Side-chain swaps in a minibinder against an HNH nuclease domain-containing protein

The target was an HNH nuclease domain-containing protein, possibly just one domain of it.

Target sequence: MDAALTRLVWQRAKGCCEYCQTPQAADEIAFQIDHVMARKHGGPTTVDNLCLSCFHCNSSKGSDIATLAPRTRRLVPLFNPRRQEWPRHFRWEGAYQVGRTQIGDATIVLLKINDPFRVDLRETLIEEGVFPPV

Starting binder sequence: DEALEAFMKDLALIEMVAKELVEEAKNNPNAPMTIKEVMKDYEFQMEMLTKFYETGDPKPFEELDDQEQ

Predicted complex (target, then binder):
Amino acid sequence: MDAALTRLVWQRAKGCCEYCQTPQAADEIAFQIDHVMARKHGGPTTVDNLCLSCFHCNSSKGSDIATLAPRTRRLVPLFNPRRQEWPRHFRWEGAYQVGRTQIGDATIVLLKINDPFRVDLRETLIEEGVFPPV
Amino acid sequence: DEALEAFMKDLALIEMVAKELVEEAKNNPNAPMTIKEVMKDYEFQMEMLTKFYETGDPKPFEELDDQEQ
């Protein structure tokens, strides 16, 4: 992937995970540029299908693009940072990411966004006045 | 191929839930859905999944959330 595309993806995300909004500066593990729709599902390597994700969101998502919503048990897509607006599907309640939609709820569960260690990190960032990002 | 495998995996999740709801409807007089309602919802979900794999467009799912709110 060329350097211009890499810079665009990082600049567009403002150095934060596009799923959980954790900044790269707060994490020791380098964030990755991911395909929103995995290449094995036909996802192209283009600005419209790339996002910045933290290690934990990337690892938990794998190649999945849909999952069962936790309350309704209906199959729904995961949040897509290139086609959907983050505030439509999520909000912050302290250090917890909370879903506003079935897509939001399913994404939080599958990506394990509220695992205790991730919540603990965000609590620290909030106390330091640097989370959530503006 | 791998796109078909992903589709079949998601379809199996829809089928798993439908089978559970059918068994509940058979065994529980207070079940929230009849067998007919479960099968109609299953067909709807399969149609939605098919369109999603064809288009990549999550908009129809967002519209369902709006209707439920």

Every gain, loss and tie described here, like every structure, was computed rather than measured.

1. F61M, in the binder's third helix, scored far below the starting design. F61 had rested against V76 and P77 of the target, and with methionine there the binder could not be placed with confidence. A flexible chain was probably a poor substitute for a broad, rigid ring on this hydrophobic patch. The start remained the working design.

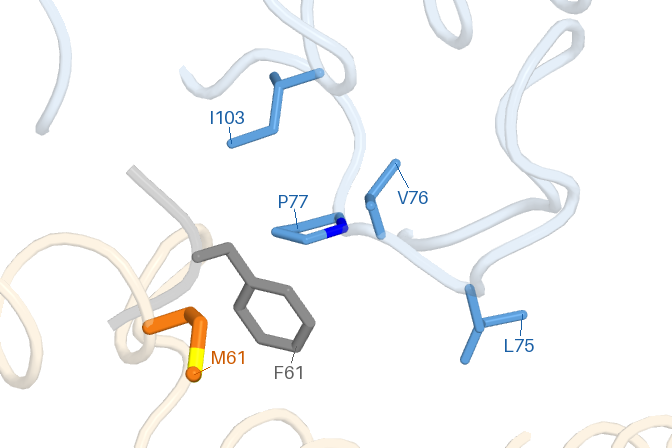
F61M overlaid on the earlier pose near target V76 and P77, with the old side chain gray, the new one orange and target residues blue. The close-ups each come from a single predicted structure, whose polar contacts are dashed; the text goes by what most predictions agree on, which may be fewer bonds.

2. D10G, in the first helix, was predicted to stabilize the complex. The aspartate had pressed against target L75, which glycine only grazed, so the benefit may have come from removing a charge from a greasy surface. Elsewhere, binder E2 gained contact with target S63, while binder Y53 lost target I65. G10 was carried forward.

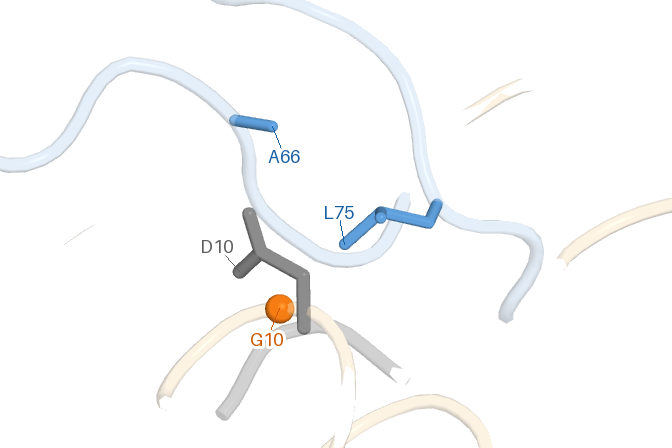
D10G beside target A66 and L75.

3. With A3S, near the start of the first helix, the modelled interaction got weaker. A3 had nestled against target K40 and made a backbone-to-backbone hydrogen bond with target R39. Serine merely brushed K40 and H41 in that loop, suggesting that its hydroxyl suited the close approach less well than a plain methyl. Alanine stayed.

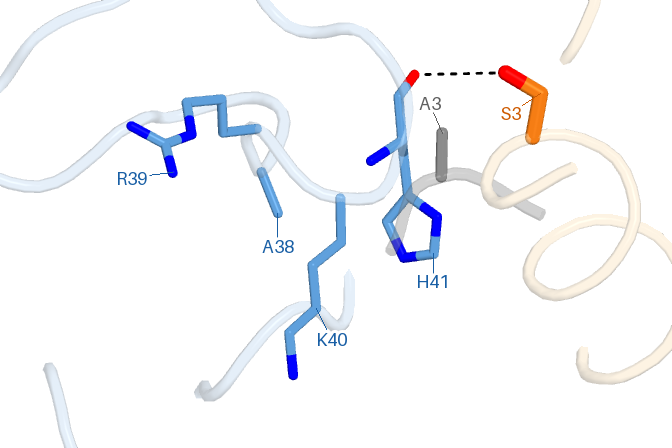
A3S with target R39, K40 and H41.

4. A3S and F61L together were expected to hurt badly. No reliable pose emerged to show either the first helix meeting target R39 and K40 or the third meeting V76 and P77. Since A3S alone had cost less, leucine probably added to the damage, being hydrophobic but lacking a flat aromatic face. Neither swap was kept.

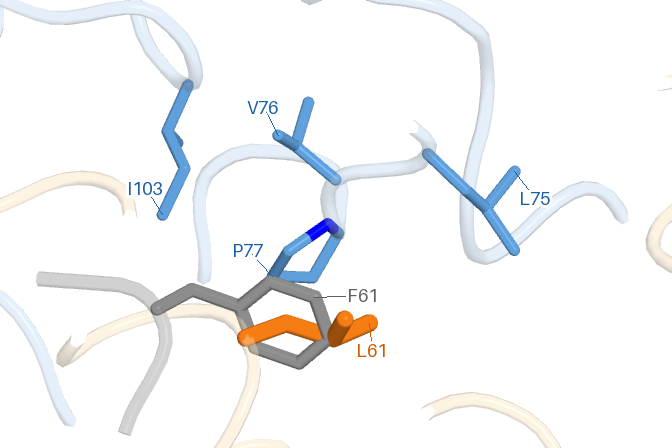
F61L near target V76 and P77.

5. The F44W variant, altered in the second helix, was inferior by the score and was dropped. Phenylalanine had hardly reached target R74, whereas tryptophan lay against it. An indole beside an arginine is often favorable, so the added contact did not explain the result.

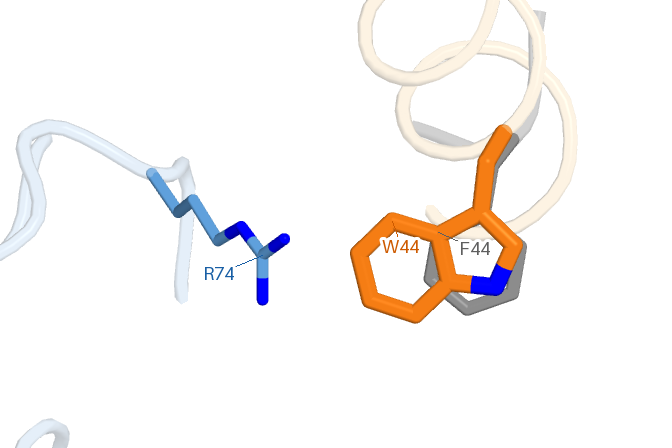
F44W next to target R74.

6. Pairing E54R in the second helix with E62Q in the third was predicted to destabilize the complex severely. Position 54 had no lasting target contact in either form. Q62 preserved the glutamate's hydrogen bonds to target Q84 and H89 but no longer packed against Q84. Binder E2 shifted from target S63 to K40, binder A3 lost target K40, and binder F52 lost target M37. Both swaps made the binder more positive, which might be unwelcome near an arginine-rich surface, but their effects could not be separated. Both were discarded.

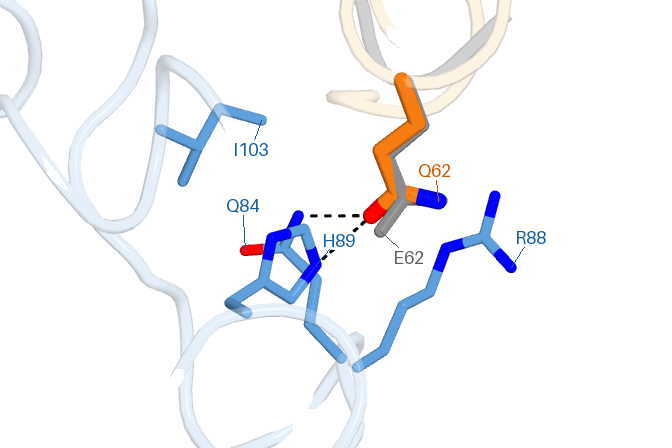
E62Q among target Q84, R88 and H89.

7. L13Q, in the first helix, scored far below the working design. Leucine had covered target T67, L68 and L75, while glutamine reached only the two leucines. Burying a polar amide against them was the likely cost. Binder F52 also lost target M37. Binder Y53 regained target I65 and binder E68 formed a salt bridge with target R74, but these did not compensate, and L13 was retained.

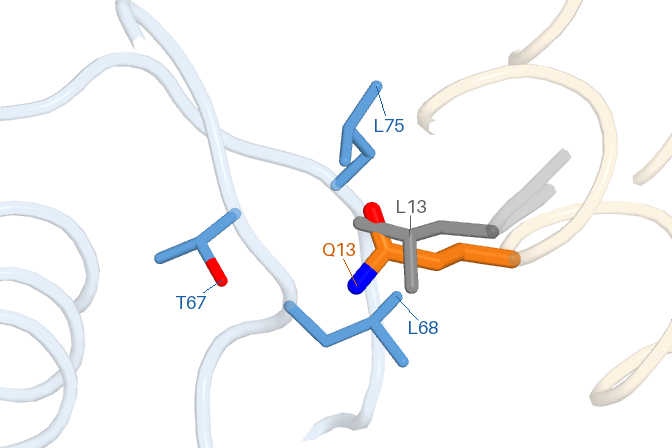
L13Q against target T67, L68 and L75.

8. D1N at the N-terminus, combined with E47K in the second helix, was expected to help. D1 had skimmed target R39, K40 and H41, but N1 made no persistent contact, and neither did position 47 before or after. Binder A3 did gain packing against target A38. The contacts offered little further explanation, and neither swap could be credited alone. Both entered the working design.

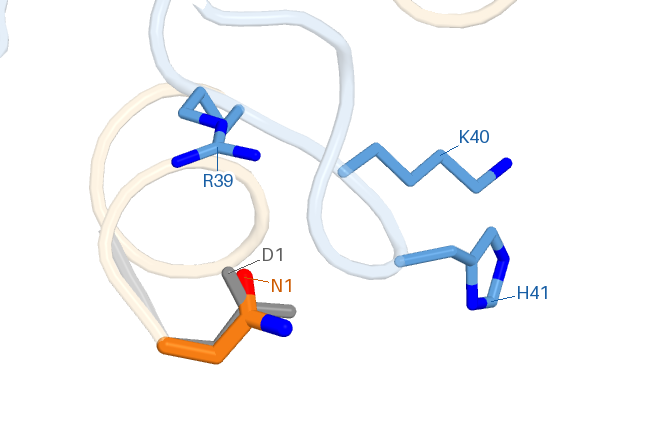
D1N near target R39, K40 and H41.

9. The modelled interaction got stronger with L49F, in the second helix. Leucine had touched only target L75, whereas phenylalanine extended across I65 and A66 as well. The larger ring apparently filled this hydrophobic stretch more completely, even though binder L13 lost contact with target T67. F49 was adopted.

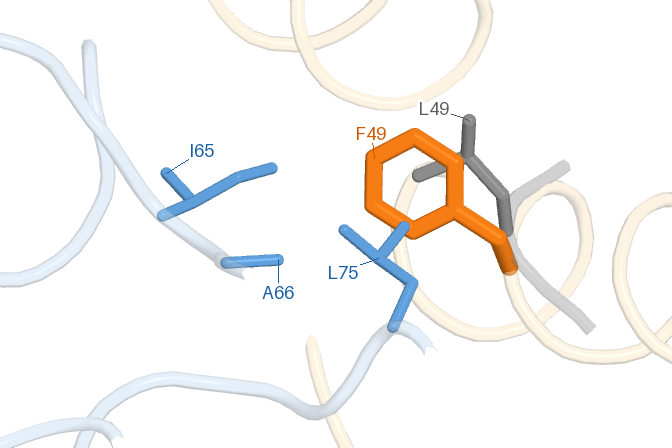
L49F with target I65, A66 and L75.

10. F61Y scored about level with the working design. Tyrosine sat on target V76 and P77 as phenylalanine had, supporting the idea that an aromatic ring was what methionine and leucine lacked. Binder E68 gained a salt bridge to target R74, and binder P58 lost contact with target P77. With no clear advantage from the hydroxyl, F61 stayed.

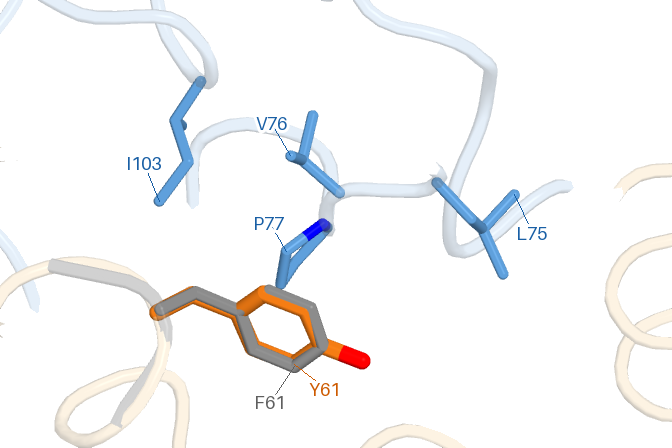
F61Y beside target V76 and P77.

11. E20D, in the first helix, was predicted to leave the stability of the complex essentially unchanged. Both acids formed a salt bridge with target R73, whose long, flexible side chain could presumably accommodate the shorter partner. The working design kept E20.

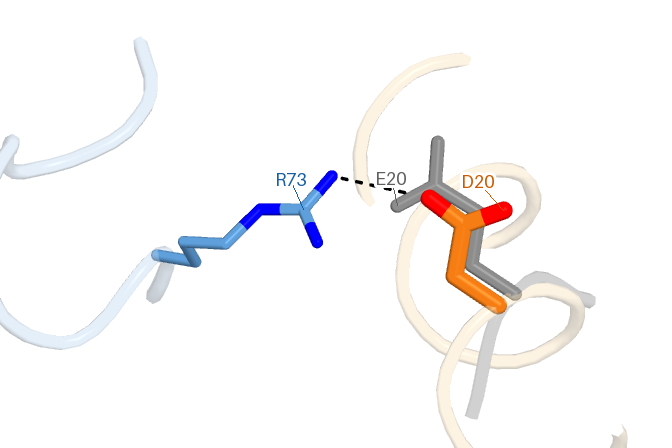
E20D and target R73.

12. Swapping in tryptophan at binder position 49, F49W, gave a variant far inferior by the score. It still contacted target I65, A66 and L75, but binder A3 lost target A38 and binder P58 lost target P77. Those distant losses suggested that the bulkier indole nudged the whole binder out of position. Phenylalanine, seemingly the best size of the three residues tried, remained.

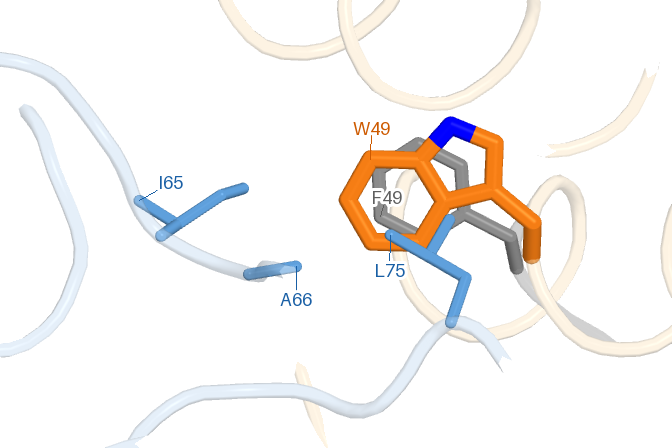
F49W against target I65, A66 and L75.

13. F61R was expected to hurt greatly and was not carried forward. Where the phenyl ring had covered target V76 and P77, arginine yielded no trustworthy bound arrangement. It both removed the ring and brought a charge to a nonpolar patch, either of which could account for the drop.

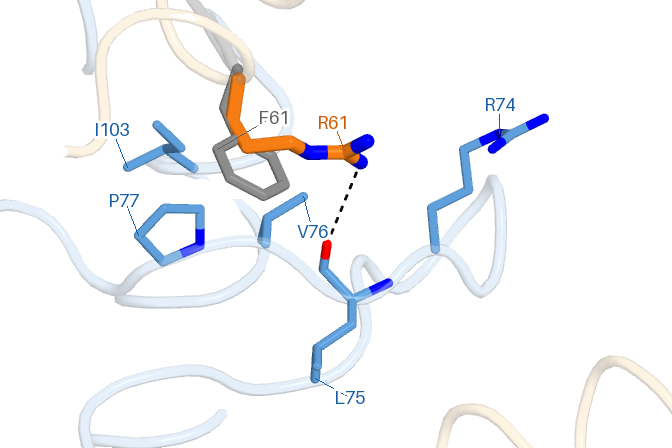
F61R near target R74, V76 and P77.

14. With F52V, late in the second helix, the modelled interaction got much weaker. F52 had bridged target M37, I65 and P77, residues far apart in sequence, and the variant's placement on the target was uncertain. Short, branched valine probably could not span that gap, and it also suits helices less well. F52 was kept.

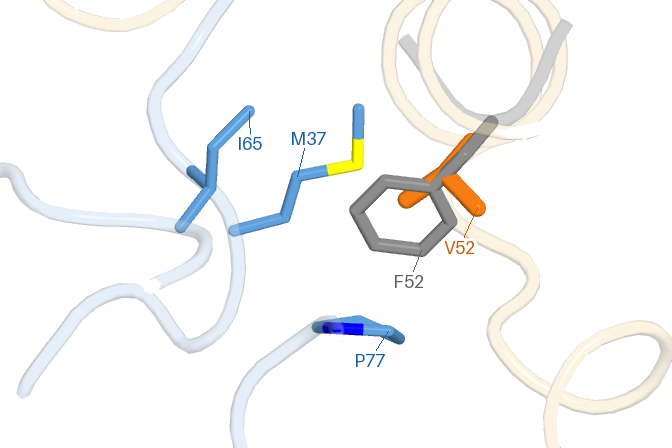
F52V among target M37, I65 and P77.

15. D57G, in the loop before the third helix, was predicted to destabilize the complex sharply. The aspartate had made only glancing contact with target R83, too little to explain why the variant had no dependable pose. Possibly D57 capped the third helix, or glycine loosened the loop that positioned binder G56 and P58 against target R83. The aspartate stayed.

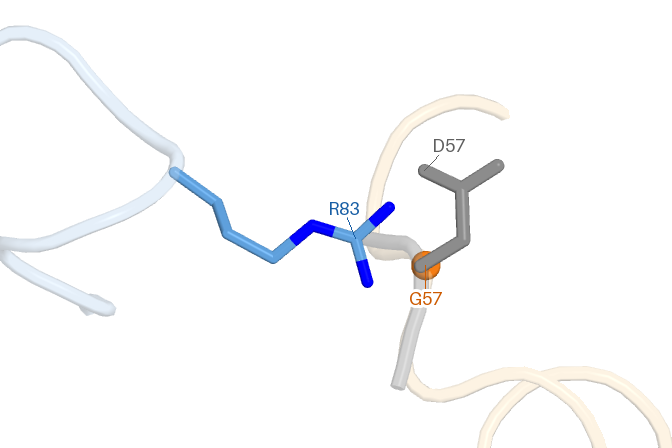
D57G beside target R83.

16. M16L, in the first helix, was expected neither to help nor to hurt. Methionine had only just reached target L68 and R73, and leucine made no consistent contact, so this peripheral position seemed to contribute little. M16 was left in place.

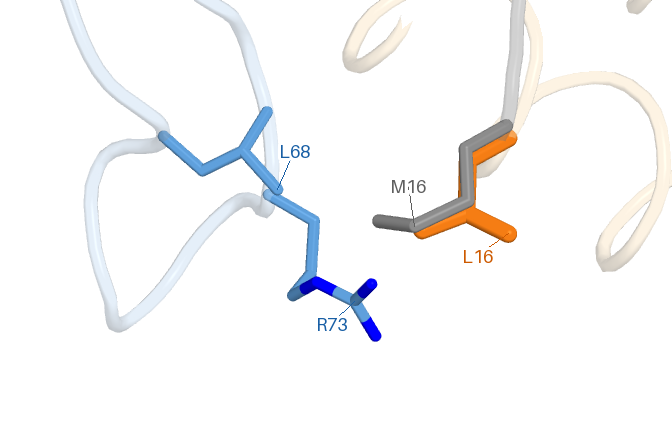
M16L with target L68 and R73.

The best design overall was variant 9, which carried D1N, D10G, E47K and L49F. It scored far above the start, and its interface was predicted with confidence.

Final binder sequence: NEALEAFMKGLALIEMVAKELVEEAKNNPNAPMTIKEVMKDYEFQMKMFTKFYETGDPKPFEELDDQEQ

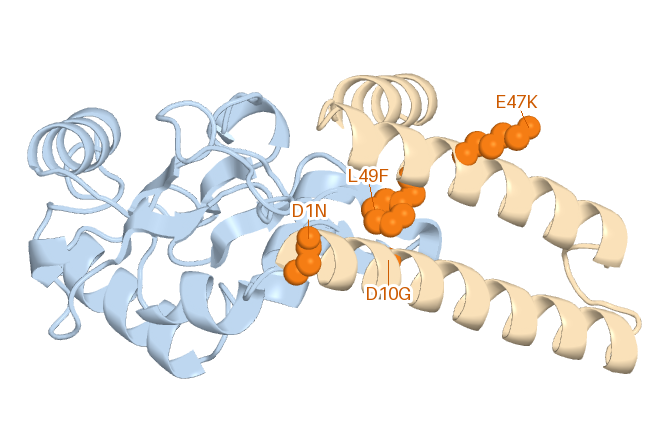
The whole final complex, with the target pale blue, the binder pale orange and side chains that differ from the start as orange spheres.

Against this target, the predictions favored a closely fitted hydrophobic center. On the binder, that meant leucine at 13 against target L68 and L75, phenylalanine at 49 over target I65, A66 and L75, phenylalanine at 52 between target M37, I65 and P77, and phenylalanine or tyrosine at 61 on target V76 and P77. Small residues were preferred along the first helix, with alanine at 3 beside target K40 and glycine rather than aspartate at 10.

Around that center, the modelled rim was polar. Binder K9, E20 and D41 paired with target D64, R73 and R74, respectively, and either acid served at 20. Binder Q45 hydrogen-bonded to the backbone of target L75, binder E62 to target Q84 and H89, and binder D65 and E68 to target Q102, although most of these rim positions were never varied.

The predictions argued against nonaromatic residues at binder position 61, a polar side chain at 13, serine at 3, valine at 52, tryptophan at 44 or 49, glycine at 57, and the combination of E54R with E62Q.